Fitting a minibinder to the metal binding domain of Ada

A surface of strands and loops poses a mixed chemical problem. Greasy side chains lie beside polar groups and exposed backbone, so a binder has to cover the former without stranding the latter away from water. Here that surface belongs to the metal binding domain of Ada from Alphaproteobacteria, and its partner is an 81-residue minibinder. All structures and binding effects below are computed, not measured.

Target sequence: MSSPLQNRVTPFGDIAAVSARGGMMGNRGGRLHGPERRLGRRRWASKAWICCELAFRGRQRVVMGESYTELFFLDEAVALAAGHRPCFECRRREARAFAAAWAEAFDLPAPPRAPAMDARLHAERLGPRRRGAPAALPEGAMFAVGAQAFLRVGEGAQAWSWSGYGACAPAPEVMAEILTPPAMVAALRHGFRPRLHPSAEAG

Starting binder: DRARRIAELEARQREALNRNNRSGLPITDAHVAFLVWAYMLQDPGVRDPAELERQVRRQGRAARLSREAIALLVEIVRLMR

Modelled complex:
């Protein structure tokens, strides 16, 4: 049996080789792998980190072919936590909703274009993570206790794994590391609703 | 007695988690309690203790916890079941 490709993304943004299947896909602006489908040292090729449909307009792609490295996420909450925004091509409605929520959050006169959002997200996902009480996070945001990532849902939190979310526990009030970049948290707070894995107990 | 043993294991878990903690945010006893709770709730239908231990180890490895931290979680879960 062949080993799984290194193309699954954790809520921390790390790219791992696991056999789990994701519910969403995306890329980081280009090619990160070599000809033998192994990652080099690069973890992105541009500032445009996107979250896409698994299939769009009937297109199918050779995974880790010659054009770009396809990445997979459990769901959109993981993609947002890793710094990937909705794709304006295959997820135009969601991308517009995301940009509108962003404009509201930052009191902008109009939804920004993708490059402006990408520049800010790039700075945020390369910078130090924020800290705060998970109970104050909007639904769909992710936080960590040590190496374990959690999804905020309802008034609770669910532990992330490659196969889904565990049972819902009360969200802790103690300070934790916030994985979801500040601008993504702001968009969630202003009405953007990410596509969640079916095991998420969102309201 | 059992509660004392669990508290001792949780204190050791806190220390183990902090040894590998790269965030700069110290892991407290409250964090450990929450983490233990989250691991025990992974699949509430599991009744086989060996299967529960396998699930705890699988999730701990997926979360990239140290071998020490995983072993402590398994011990705590055994005592709390």

Each trial alters the reference, meaning the best design so far. Substituted residues always belong to the binder, and the residues they touch belong to the target.

Trial 1 puts glutamine in place of Ser23, glutamate in place of Gly24 and tryptophan in place of His31. The first two, in a loop, graze Glu177 and Arg131 respectively. His31, on helix 2, rests against Val145 and Val174 and hydrogen-bonds to the Met175 backbone. How does affinity change?

Prediction: It falls sharply. No reliable bound arrangement emerges. Tryptophan may be too bulky for the histidine's niche, though the loop substitutions could also contribute.

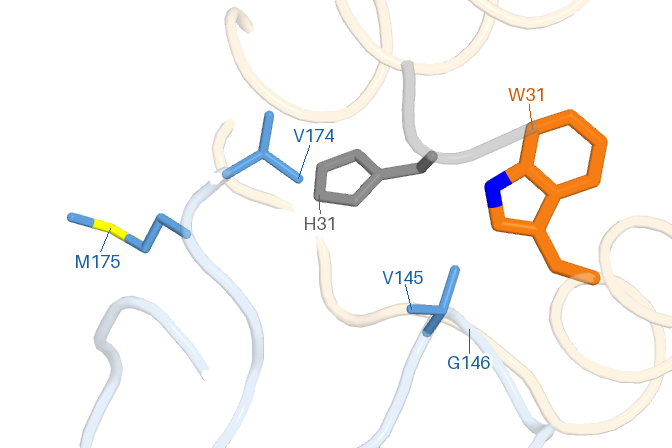
Tryptophan in place of His31, overlaid on the reference pose near target Val145, Val174 and Met175, with the old side chain gray, the new one orange and target residues blue. The close-ups each come from a single predicted structure, whose polar contacts are dashed; the discussion ignores those that don't recur across predictions.

Trial 2 puts glutamine in place of Leu41, which skims Ala167, Cys168 and Ala169 from helix 2, and serine in place of Ala62, which brushes Trp162 from helix 3. Would this hurt the binder's grip?

Prediction: No, it should improve it, and this variant becomes the reference. Gln41 keeps the same faint contacts. Ser62 settles against Ser161 and hydrogen-bonds with Trp162, while binder Leu65 gains contact with Ala147 and Gln148. The small hydroxyl plausibly suits the exposed backbone, but neither substitution is tested alone.

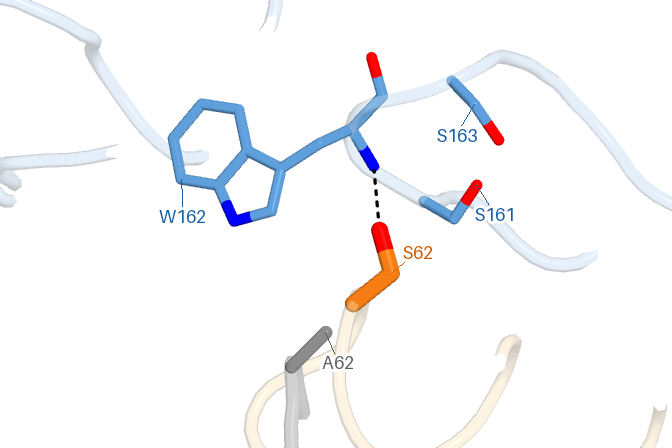
Serine in place of Ala62, beside target Ser161 and Trp162.

Trial 3 puts isoleucine in place of His31, the partner of the Met175 backbone, and phenylalanine in place of Trp37, which lies against Ala169 and Pro170 from helix 2. Is this affinity-enhancing, affinity-reducing or neutral?

Prediction: Strongly affinity-reducing. The binder cannot be placed with confidence. Isoleucine lacks histidine's hydrogen-bonding ring, and phenylalanine covers less surface than tryptophan, so either could be responsible.

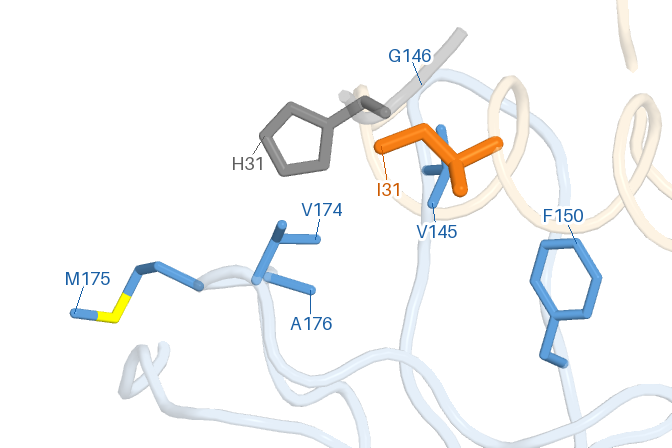
Isoleucine in place of His31, overlaid on the reference pose near target Val145, Val174 and Met175.

Trial 4 puts tryptophan in place of Gly24, Gln41 and Gln59. Gly24 grazes Arg131, Gln41 skims the Ala167 loop, and Gln59 on helix 3 hydrogen-bonds to the Trp160 backbone. Is this a better binder than the reference?

Prediction: Yes, it is expected to bind better, and all three substitutions carry forward. Trp59 spreads across Ala159, Trp160, Ser161 and Gly166, whereas Trp24 and Trp41 make only glancing contact. Binder Leu35 gains Val145, and Gln42 meets Gly166 and bonds to the Ala167 backbone. In exchange, Phe34 leaves Phe143 and Ser62 loosens its hold. A broad ring covering small residues and backbone seems the likeliest benefit, although its effect is not isolated.

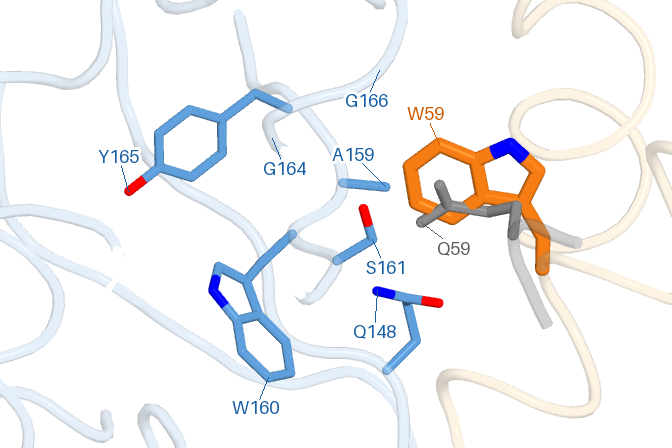
Tryptophan in place of Gln59, with target Ala159, Trp160, Ser161 and Gly166.

Trial 5 puts glutamate in place of Ala30 and leucine in place of Tyr39, both on helix 2. Ala30 brushes Val174, while Tyr39 leans on Gln148 and hydrogen-bonds to it. Is the variant likely to gain or lose affinity?

Prediction: Likely to lose a great deal. There is no dependable model of the complex. Leucine cannot supply tyrosine's hydrogen bond, and a charge beside a valine may add a penalty.

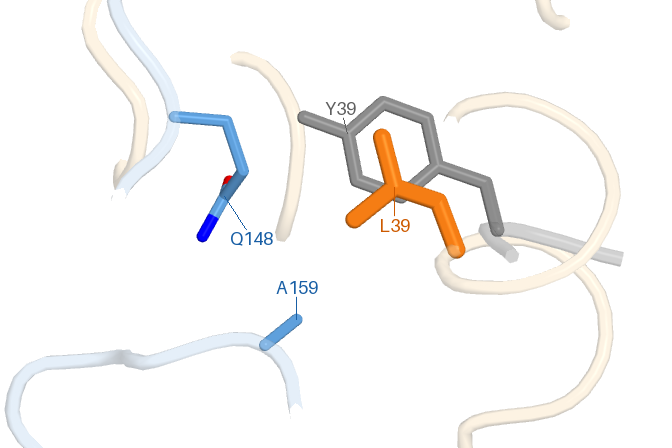
Leucine in place of Tyr39, near target Gln148 and Ala159.

Trial 6 puts leucine in place of Phe34, which nestles among Val145, Phe150 and Pro172 from helix 2, and asparagine in place of Ser62, now only lightly touching Ser161 and Trp162. What happens to affinity?

Prediction: It falls steeply. Leu34 keeps Phe150 and Pro172 but trades Val145 for Phe143, and Asn62 finds no lasting partner. Binder Trp37 loses Pro170, Trp59 loses Trp160, and Gln42 loses its bond to Ala167. Leucine may fill this hydrophobic patch less well than a flat ring, unsettling contacts farther away.

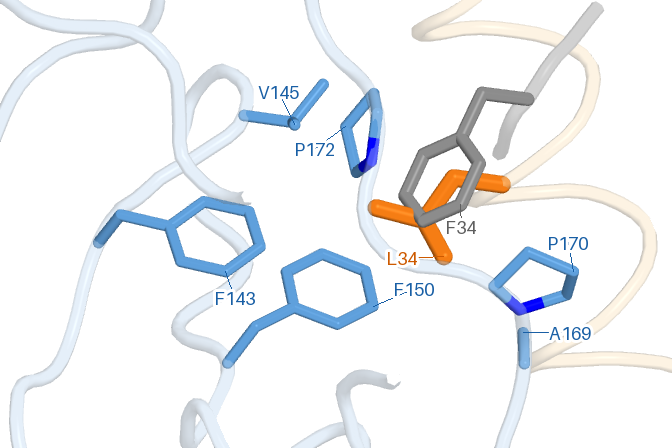
Leucine in place of Phe34, among target Phe143, Val145, Phe150 and Pro172.

Trial 7 puts glycine in place of Ala38, which sits against Phe150, and lysine in place of Arg64, a loop residue just reaching Ala16. Would the grip suffer?

Prediction: Yes, binding should weaken greatly. The binder's position becomes uncertain. Glycine removes a contacting methyl group and may destabilize helix 2, a more plausible cause than the charge-preserving lysine.

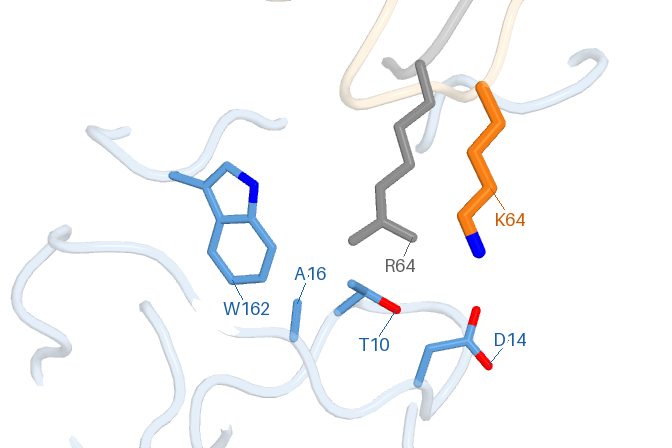
Lysine in place of Arg64, near target Asp14 and Ala16.

Trial 8 puts methionine in place of Leu25, a loop residue tucked against Arg131, Met175 and Ala176, and valine in place of Tyr39, the partner of Gln148. Does this enhance affinity, reduce it or leave it alone?

Prediction: It reduces affinity severely. No convincing complex forms in the model. Methionine is usually a mild replacement for leucine, so suspicion falls on the missing tyrosine ring and hydroxyl, without clearing position 25.

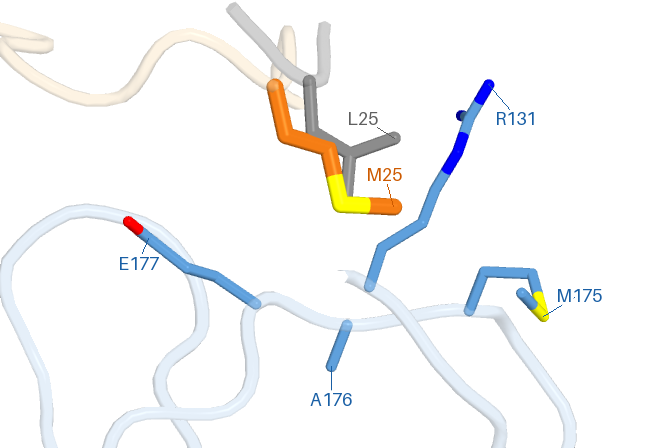
Methionine in place of Leu25, with target Arg131, Met175 and Ala176.

Trial 9 puts histidine in place of Arg22, which forms a salt bridge with Asp14, and tyrosine in place of Trp24, which grazes Arg129 and Arg131. Does this loop variant bind better than the reference?

Prediction: No, it is computed to be a poorer binder. His22 holds no consistent contact, and Tyr24 only brushes Arg131. Histidine is shorter than arginine and mostly uncharged, so the lost salt bridge is a reasonable explanation.

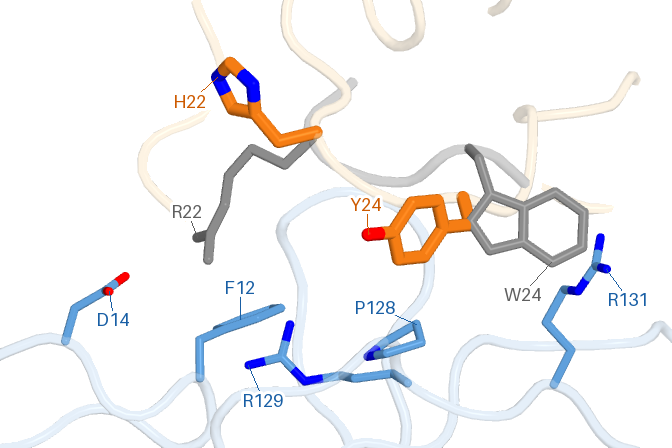
Tyrosine in place of Trp24 and histidine in place of Arg22, near target Asp14, Arg129 and Arg131.

Trial 10 puts glutamine in place of Leu25, threonine in place of Ile27 and valine in place of Phe34. Leu25 rests by Met175, its loop neighbor Ile27 skims Gly146, and Phe34 covers the Phe150 patch. Is a gain or loss of affinity likelier?

Prediction: A large loss. The binding geometry is unresolved. All three substitutions remove nonpolar surface, probably leaving too little to bury against the target.

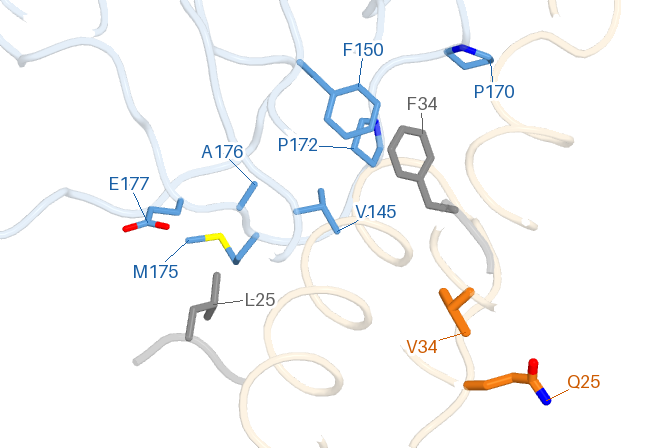
Valine in place of Phe34 and glutamine in place of Leu25, overlaid on the reference pose near target Phe150, Pro172 and Met175.

Trial 11 puts isoleucine in place of Phe34, phenylalanine in place of Leu35 and glutamate in place of Tyr39. Phe34 and Leu35 share Val145 and Phe150, while Leu35 and Tyr39 share Gln148. How does affinity respond?

Prediction: It drops far below that of the reference. No trustworthy placement results. Moving the ring one position along the helix probably spoils the fit, and glutamate brings charge where an aromatic face had been.

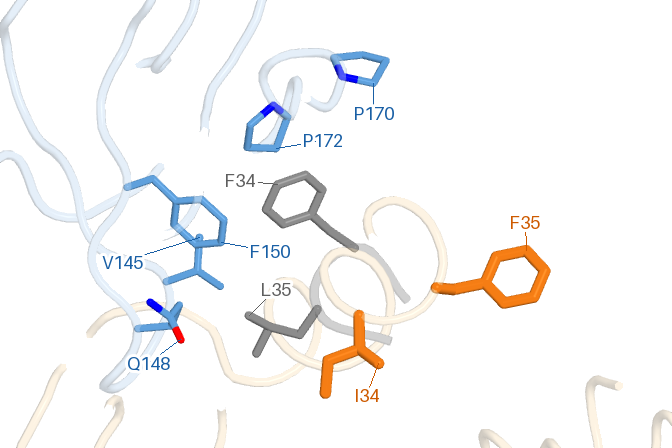
Phenylalanine in place of Leu35 and isoleucine in place of Phe34, overlaid on the reference pose near target Val145, Gln148 and Phe150.

Trial 12 puts tyrosine in place of Leu25, which contacts Arg131, Met175 and Ala176, and histidine in place of Tyr39, which bonds to Gln148. Would this loosen the binder's hold?

Prediction: Yes, it should loosen it drastically. The model settles on no clear binding mode. Tyrosine may crowd the leucine's space, and histidine, though able to hydrogen-bond, may fall short of Gln148.

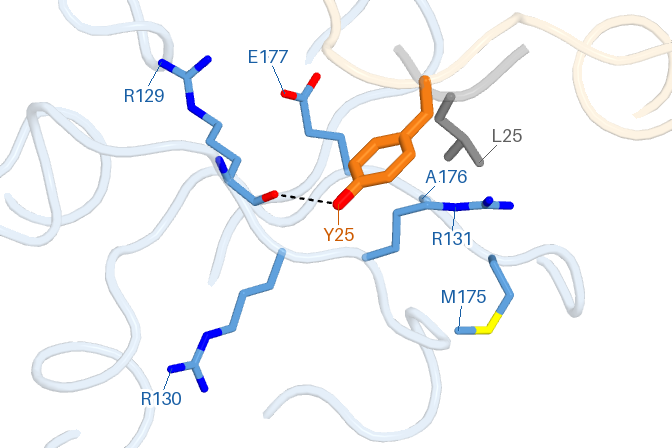
Tyrosine in place of Leu25, beside target Arg131, Met175 and Ala176.

Trial 13 puts glycine in place of Trp24, which brushes Arg129 and Arg131, and isoleucine in place of Gln42, which meets Gly166 and bonds to the Ala167 backbone from helix 2. Is the pair affinity-enhancing, affinity-reducing or neutral?

Prediction: Affinity-enhancing, and the variant becomes the reference. The Gly24 backbone hydrogen-bonds to Arg131, and Ile42 makes a backbone-to-backbone bond with Ala167. Binder Pro44 now rests on Ala167, and Trp59 extends to Tyr165. Both new bonds use the binder's main chain, suggesting that the benefit lies in how it seats.

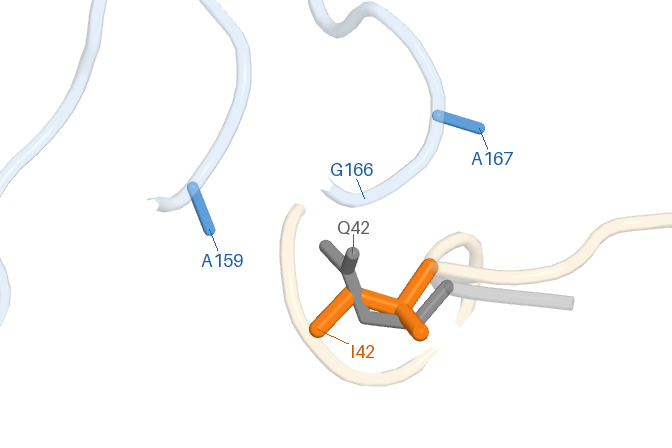
Isoleucine in place of Gln42, near target Gly166 and Ala167.

Trial 14 puts glycine in place of Ala30, at the edge of Val174, and leucine in place of Phe34, which contacts Val145, Phe150 and Pro172. Is this version the better binder?

Prediction: No, it is expected to be much poorer. Gly30 still grazes Val174, and Leu34 again exchanges Val145 for Phe143. Binder Leu35 loses Val145 and Phe150, and Ile42 loses its backbone bond. New hydrogen bonds from binder Ser23 to Arg131 and Ser62 to Trp162 do not compensate. The echo of trial 6 points toward the missing ring, though glycine may also weaken the helix.

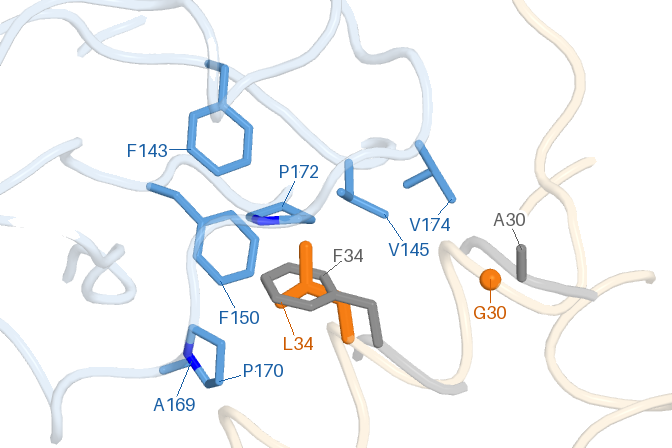
Leucine in place of Phe34 and glycine in place of Ala30, with target Phe143, Val145, Phe150 and Val174.

Trial 15 puts arginine in place of Ser23, lysine in place of Leu25 and serine in place of Ala63. Ser23 skims Glu177, Leu25 lies against Arg131, Met175 and Ala176, and Ala63 meets Gln148 from helix 3. Should affinity be gained or lost?

Prediction: Lost, by a wide margin. The bound arrangement is too uncertain to read contacts from. Added positive charge near the target's Arg131 could be repulsive, and lysine is probably a poor match for leucine's shape.

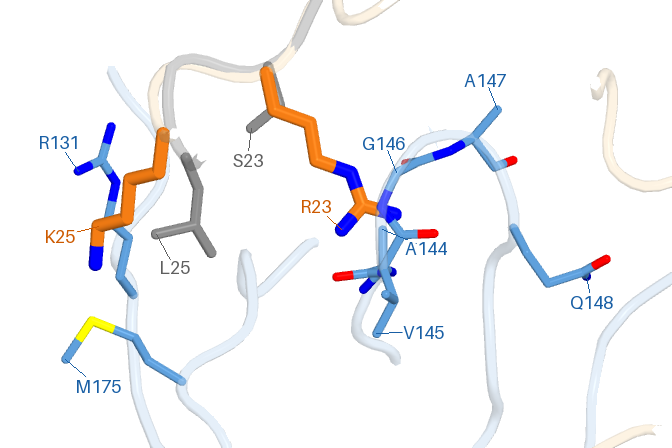
Lysine in place of Leu25 and arginine in place of Ser23, overlaid on the reference pose near target Arg131 and Met175.

Trial 16 puts valine in place of His31, glutamate in place of Pro44 and tyrosine in place of Trp59. His31 bonds to the Met175 backbone, Pro44 touches Ala167 from a loop, and Trp59 spans Ala159 to Ser161 plus Tyr165 and Gly166. Which way does affinity move?

Prediction: It falls heavily. No credible complex emerges. Valine forfeits the histidine's hydrogen bond, glutamate may relax the loop, and tyrosine offers a smaller ring, but their shares cannot be separated.

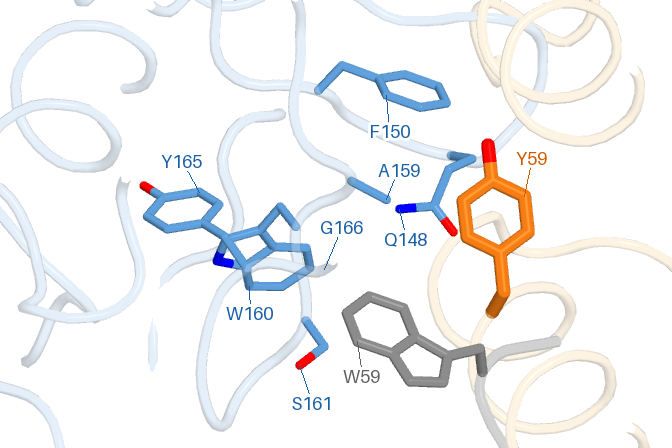
Tyrosine in place of Trp59, overlaid on the reference pose near target Ala159, Trp160 and Tyr165.

The best design overall comes from trial 13. It differs from the start by Trp41, Ile42, Trp59 and Ser62, has a confidently modelled interface, and is predicted to bind far better.

Its sequence: DRARRIAELEARQREALNRNNRSGLPITDAHVAFLVWAYMWIDPGVRDPAELERQVRRWGRSARLSREAIALLVEIVRLMR

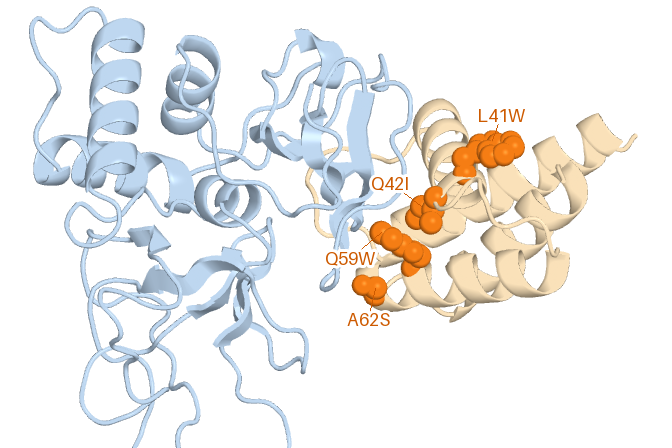
The whole final complex, with the target pale blue, the binder pale orange and side chains that differ from the start as orange spheres.

The predictions favor a binder whose second helix lays closely fitted nonpolar groups over the target's Val145, Phe150 and nearby prolines: an aromatic ring at 34, leucine at 35, tryptophan at 37 and a small alanine at 38. Flanking them are rings that also hydrogen-bond, His31 to the target's Met175 backbone and Tyr39 to its Gln148. Every variant that alters binder Leu25, His31, Phe34 or Tyr39 fares far worse, although always alongside other substitutions.

Around that core, the predictions favor a broad tryptophan at 59, a compact alanine at 63, proline at 44, arginine kept at 22, and backbone hydrogen bonds from Gly24 and Ile42. They argue against shrinking Phe34, removing the hydrogen-bonding rings, putting glycine into helix 2, or bringing charge or extra bulk to the snug site around Leu25.